# Fitting a minibinder to PhnH

The starting design is a 67-residue helical minibinder lying against PhnH, a phosphonate C-P lyase system protein from Acidithiobacillus. Its third helix supplies most of the interface, while helix 2 and the preceding loop rest against a target helix. All structures and binding outcomes here are computed predictions, with no measurements behind them.

Target: MMTLDGQRTFRMLLEAMSCPGQHMTLPDSAEESPFRPACTAIIHTLLDADTPVALAHPDAAAEHWLRTRCYALVVPPKDAVFAVATDWPWEEHVFPIGTEEEPENSATLIIEIPTLQGGPNLILRGPGIQSTRTIAPEIGAGFLPFSQHNHALYPRGIDLILCSGRDFLCLPRTTEIEEA

Starting design: MSNEELLKKKLEKLIEVNAEGLKKLGFTDEEIEKLFERMSEFDDIPEFVYAIITQLKFIKIFLRKLR

The predicted pose of the binder on its target:
Amino acid sequence: MMTLDGQRTFRMLLEAMSCPGQHMTLPDSAEESPFRPACTAIIHTLLDADTPVALAHPDAAAEHWLRTRCYALVVPPKDAVFAVATDWPWEEHVFPIGTEEEPENSATLIIEIPTLQGGPNLILRGPGIQSTRTIAPEIGAGFLPFSQHNHALYPRGIDLILCSGRDFLCLPRTTEIEEA
Amino acid sequence: MSNEELLKKKLEKLIEVNAEGLKKLGFTDEEIEKLFERMSEFDDIPEFVYAIITQLKFIKIFLRKLR
Repeated sequence: MMTLDGQRTFRMLLEAMSCPGQHMTLPDSAEESPFRPACTAIIHTLLDADTPVALAHPDAAAEHWLRTRCYALVVPPKDAVFAVATDWPWEEHVFPIGTEEEPENSATLIIEIPTLQGGPNLILRGPGIQSTRTIAPEIGAGFLPFSQHNHALYPRGIDLILCSGRDFLCLPRTTEIEEA
Repeated sequence: MSNEELLKKKLEKLIEVNAEGLKKLGFTDEEIEKLFERMSEFDDIPEFVYAIITQLKFIKIFLRKLR
């Protein structure tokens, strides 16, 4: 059963996926969580026993919270529908990227980063973007090569949700990303 | 039927399916039209089809959780 807050978060997630790079802001939360407010709300909205989740790095407290508060099935990355991470070196992990026939059978990565603003400028192009859009997430050096490889895999690939504090933005596999 | 015609037929069907799902999620016709207008501004039809498939992925997840 979905609360009104969960339904609002659903609508914001759909809007963000349809407008890649657009910053979205969610309400603060008093809930005790191993994650900051936006990531917490998104996890509550998307995860349950039918949407297996992987933690990119072992974290017993986060795993316990996912199992007991979200009723999530925690699995290895290779079996994940969702993955949660707090830093970026994903090159060594194998996430489901779907097939040509069913590209939607792929992972969505929910990544907490220090800030959505303050890193190098990145230029976005693709569906949902009029011409170009500029974002500047504070994210590790491996991100750009990963994102360019991921885009080249289409129709296969993975989709990203970047979170910081109360804020998030989405970067689906169809978004082409270049350094400015 | 040409490959372009097949892709357009697939796109039309996907838009219809997604619109039905969005209505069940409480989106108004006006909100749905705006979402598709934003996505359709991109010229590359194959990439638009795959963006719509990504949208359907989330619609299916959301609809399941409403039950």

Each variant is compared with the parent sequence, meaning the best design up to that point. Mutations are always in the binder.

## The two ends of helix 3

Glu47 rests against target Pro127 and Tyr154. What does Glu47→Lys do to the strength of the complex?

Prediction: It strengthens it. Lysine keeps those contacts and hydrogen-bonds to target His151, while its backbone bonds to Tyr154. The longer, positive side chain may settle this end of the helix more comfortably. The variant becomes the parent.

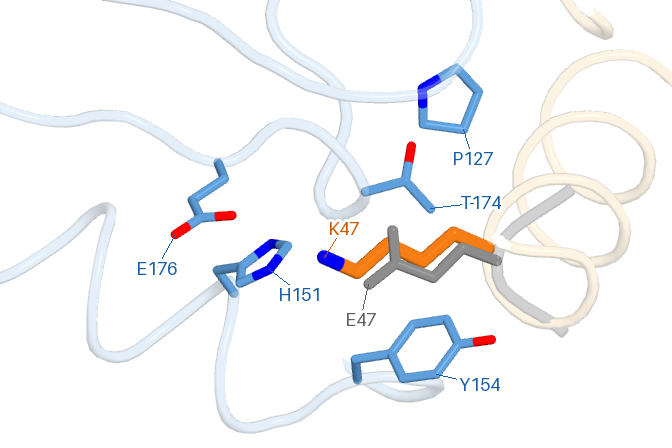
Glu47→Lys near target Pro127, His151 and Tyr154, with the old side chain gray, the new one orange and target residues blue. Throughout, dashed lines are the polar contacts of just the one model drawn; the description keeps to bonds found in a majority of the models.

Lys65 touches target Phe10, hydrogen-bonds to the backbone of Thr45 and Leu47, and forms a salt bridge with Asp48. Is Lys65→Asn a stronger binder than the parent, or a weaker one?

Prediction: A weaker one. Only the bond to target Thr45 survives. Asparagine probably lacks the reach and charge to engage the rest of this site.

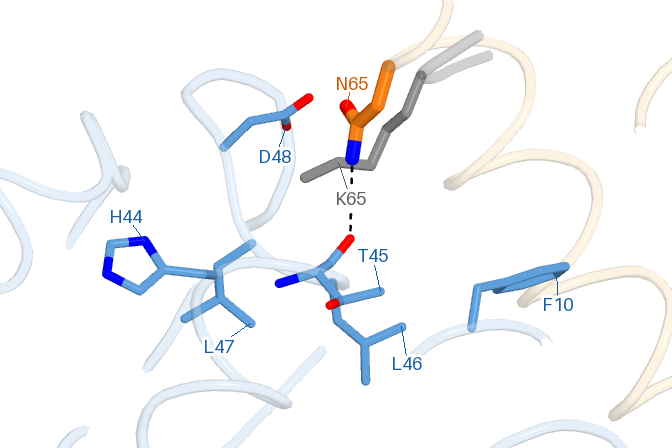
Lys65→Asn beside target Phe10, Thr45, Leu47 and Asp48.

## The loop and helix 2

In the binder's loop, Phe27 lies against target Arg11 and Leu14. Does Phe27→Ala improve complementarity?

Prediction: No, binding worsens. Alanine only grazes Arg11. Binder Leu25, Leu35 and Ile59 gain contacts, but these apparently cannot replace the ring's broad surface.

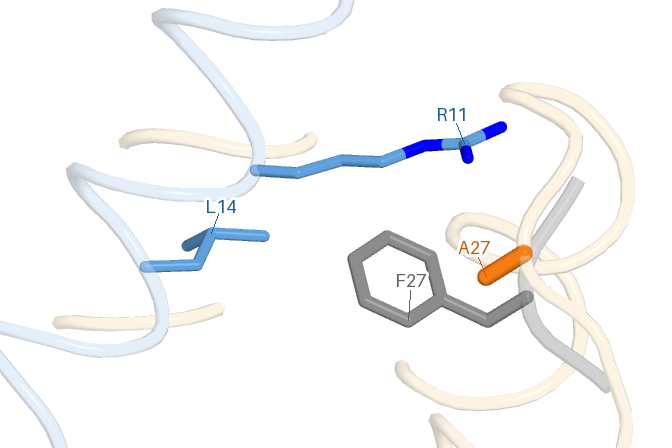
Phe27→Ala with target Arg11 and Leu14.

Leu35, in helix 2, lightly brushes target Leu14, Glu15 and Ser18. Where does Leu35→Val belong: stronger binder, weaker binder or no change?

Prediction: Weaker binder. Valine retains just a faint contact with Ser18, and binder Arg38 loses a backbone bond to target Gly128. Valine is shorter and less suited to helices, and either property could matter.

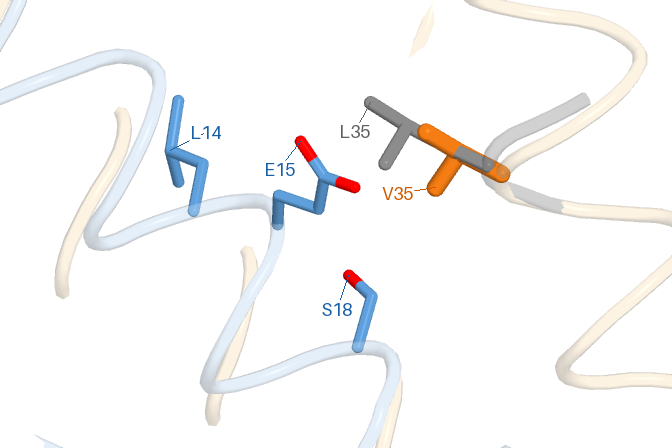
Leu35→Val facing target Leu14, Glu15 and Ser18.

Does Leu35→Phe, at the same loosely touching position, strengthen the binder's hold?

Prediction: No, binding stays roughly where it was. The ring packs properly against all three target residues, while binder Arg38 rearranges and again loses its backbone bond to Gly128. Gains and losses may cancel.

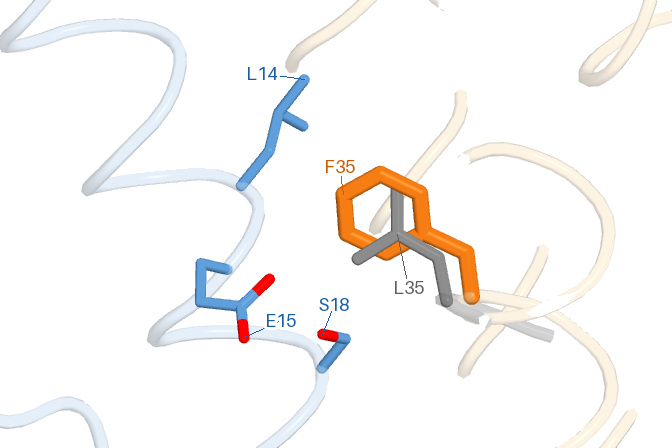
Leu35→Phe facing target Leu14, Glu15 and Ser18.

## Helix 3 and the contacts around target Arg11

Ile61, in helix 3, sits against target Phe82. Is binding worse or better with Ile61→Gln?

Prediction: Worse. Glutamine still touches Phe82 and adds hydrogen bonds to target Thr51 and the Leu46 backbone. These may not repay the cost of stripping water from an amide in a greasy site.

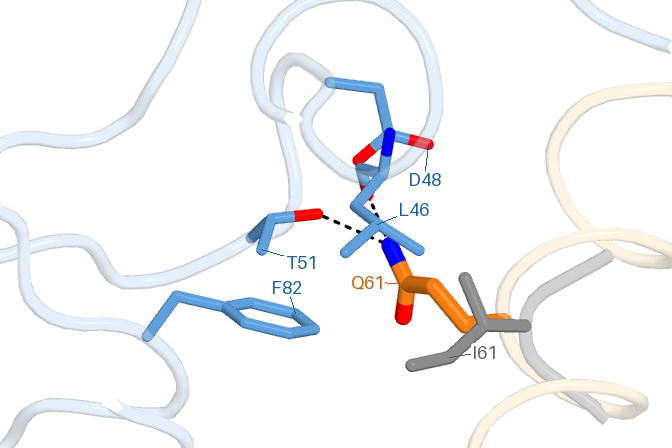
Ile61→Gln among target Leu46, Thr51 and Phe82.

Glu31 in helix 2 forms a salt bridge with target Arg11, and Arg64 in helix 3 pairs with target Asp48 and Asp50. What do Glu31→Tyr and Arg64→Leu together do to the complex?

Prediction: They weaken it. Tyrosine merely skims target Arg11 and Glu15, and leucine finds no lasting partner. Lost charge pairing is the likely cause, though the two mutations' effects cannot be separated.

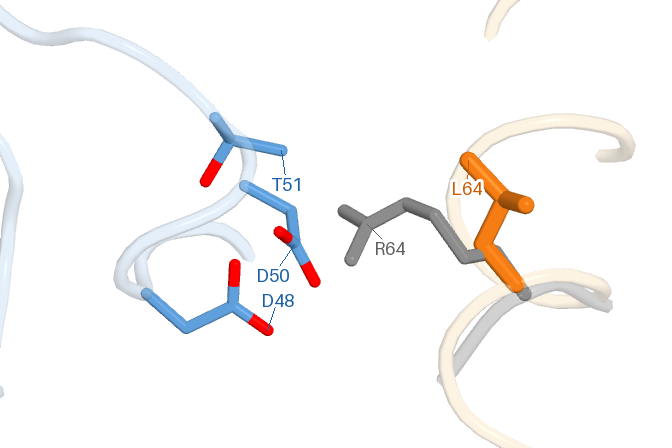
Arg64→Leu near target Asp48, Asp50 and Thr51.

Ala51, in helix 3, touches target Pro127. Does Ala51→Arg bind more strongly than the parent, or more weakly?

Prediction: Neither; it binds about equally. Arginine keeps that contact and reaches the backbone of target Ser18, while hydrogen bonds elsewhere reshuffle. There seems to be room for a long side chain, but little reward.

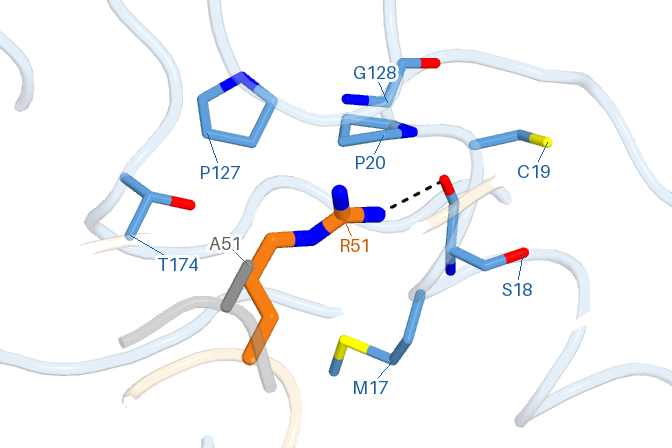
Ala51→Arg with target Ser18 and Pro127.

Back in the loop, Phe27 still covers target Arg11 and Leu14. Does Phe27→Val improve the fit?

Prediction: No, binding becomes far worse. Valine hardly reaches Arg11, and binder Arg38 loses its links to target Glu15 and Gly128. As with alanine, the missing ring probably matters, but the contacts do not clearly explain the size of the drop.

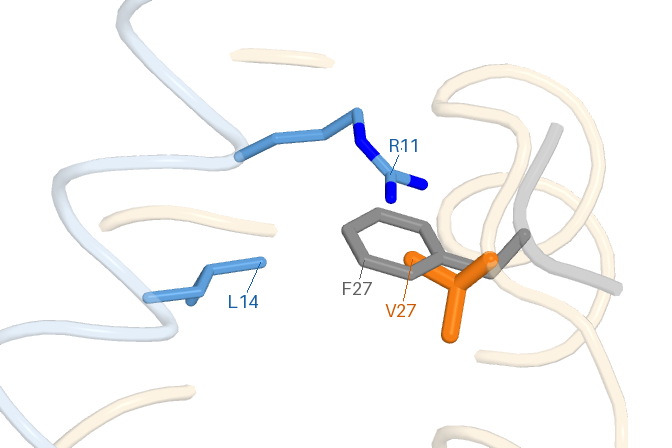
Phe27→Val with target Arg11 and Leu14.

## Around target Tyr154

Tyr50, in helix 3, lies against target Pro103, Tyr154 and Pro155. Would you class Tyr50→Thr as stronger, weaker or unchanged?

Prediction: Stronger. Threonine gives up the prolines, hydrogen-bonds to Tyr154 and packs against target Arg173 and Thr174. A compact polar side chain may nestle here better than a bulky ring. This variant, carrying Lys47 and Thr50, is the new parent.

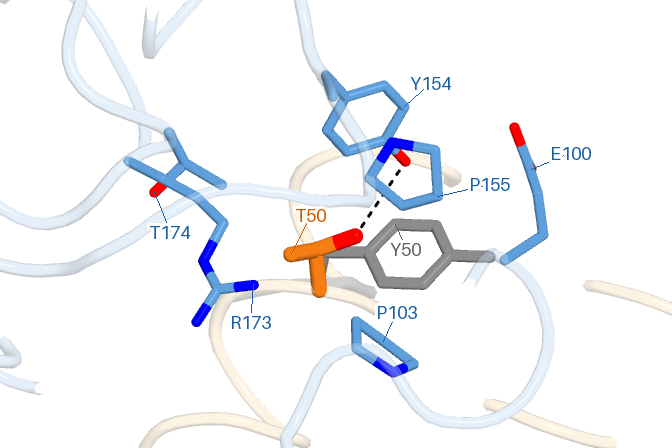
Tyr50→Thr among target Pro103, Tyr154, Pro155, Arg173 and Thr174.

Pro46 and Lys47 both pack against target Tyr154 and bond to it through their backbones, and Lys47 also touches Pro127. Do Pro46→Ser and Lys47→Glu together tighten the hold?

Prediction: No, binding gets weaker. Serine hydrogen-bonds to Tyr154 and glutamate to target His151, but both backbone bonds and the proline's packing disappear. This agrees with the earlier preference for lysine, and suggests the His151 bond alone does not explain it. Losing proline's rigidity could also contribute.

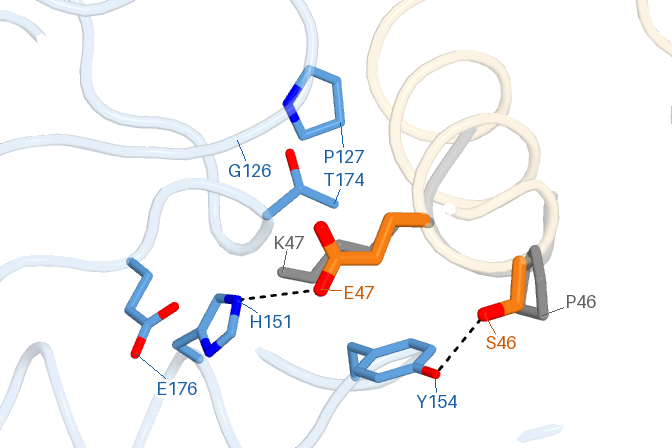
Pro46→Ser and Lys47→Glu near target Pro127, His151 and Tyr154.

## Along the target's helical face

Phe27 contacts target Arg11 and Leu14, while Arg38 in helix 2 has a salt bridge to Glu15 and a backbone bond to Gly128. Is binding worse or better with Phe27→Tyr plus Arg38→Tyr?

Prediction: Neither; it is essentially unchanged. Tyr27 preserves the ring's contacts. Tyr38 keeps the backbone bond and lies along target Gly128, Ile129 and Gln130, perhaps offsetting the lost salt bridge.

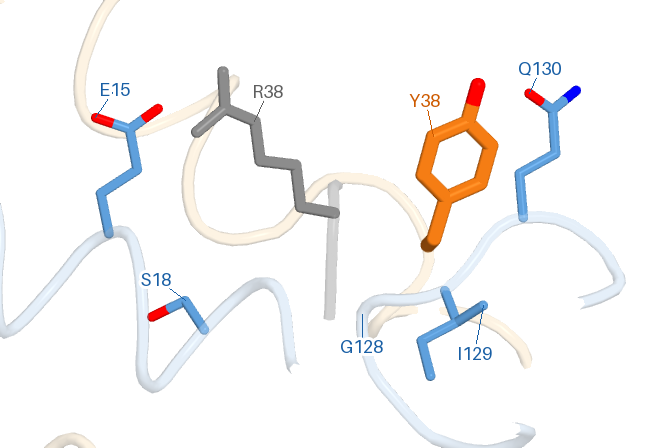
Arg38→Tyr near target Glu15, Gly128, Ile129 and Gln130.

Phe58, in helix 3, fits against target Met17, Leu46 and Phe82. What does Phe58→Leu do to the strength of the complex?

Prediction: Nothing notable. Leucine keeps Met17 and exchanges the other partners for target Phe10, while binder Ile59 picks up target Leu14. This patch appears to accept a sizeable hydrophobic side chain with or without a ring.

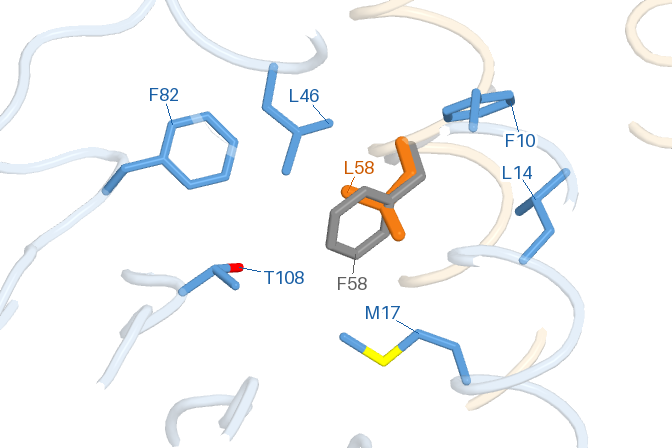
Phe58→Leu among target Phe10, Met17, Leu46 and Phe82.

Arg38 still pairs with target Glu15 and bonds through its backbone to Gly128. Does the charge reversal Arg38→Glu make a stronger binder or a weaker one?

Prediction: Neither; it is comparable to the parent. Glutamate keeps the backbone bond and rests against target Cys19. The Glu15 salt bridge therefore seems dispensable, in line with the Tyr38 variant.

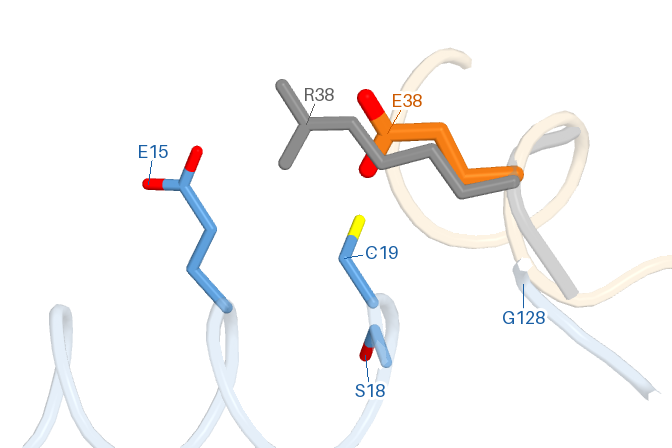
Arg38→Glu with target Glu15, Cys19 and Gly128.

Phe27 rests on target Arg11 and Leu14, and Leu66, near the binder's C-terminus, touches target Met2. Do Phe27→Tyr and Leu66→Asn together improve complementarity?

Prediction: Yes, binding improves. Tyrosine stays on Arg11 but leaves Leu14, and asparagine has no persistent target contact. Binder Arg38 gains a hydrogen bond to target Ser18 and Ile61 reaches target Leu46, although Lys65 loses its salt bridge. These shifts offer no clear explanation, and neither mutation was tried alone. Both are carried forward.

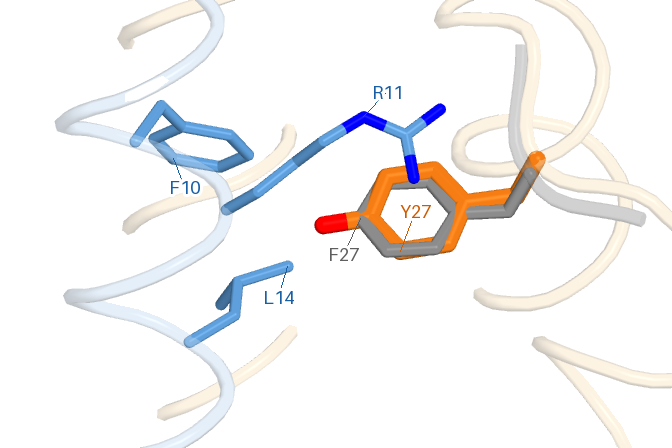
Phe27→Tyr beside target Phe10, Arg11 and Leu14.

## What PhnH asks of a binder

The best design combines Phe27→Tyr, Glu47→Lys, Tyr50→Thr and Leu66→Asn. It is predicted to bind far better than the starting design, with a confidently modelled interface.

Final design: MSNEELLKKKLEKLIEVNAEGLKKLGYTDEEIEKLFERMSEFDDIPKFVTAIITQLKFIKIFLRKNR

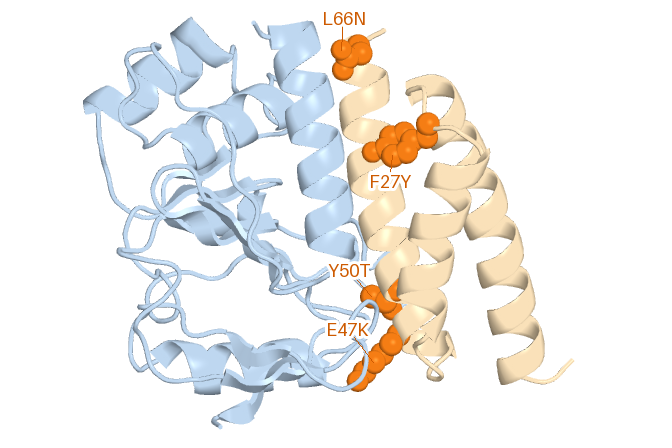
The final complex, with the target pale blue, the binder pale orange and the mutated side chains as orange spheres.

The predictions favor a hydrophobic center on helix 3, with phenylalanine or leucine at 58 and isoleucine at 61 facing the target patch of Phe10, Met17, Leu46 and Phe82. Near target Tyr154, they favor lysine at 47 and a small, hydrogen-bonding threonine at 50, with Pro46 retained. At the helix's far end, they favor the long Lys65 reaching the target backbone around Thr45 and Leu47.

Target Arg11 appears to want an aromatic ring at binder position 27. Glu31 and Arg64 are best kept as charged partners for target Arg11 and Asp48/Asp50, although they were only changed together. Positions 38 and 51 look tolerant. The models argue against small side chains at 27, valine at 35, glutamine at 61 and asparagine at 65.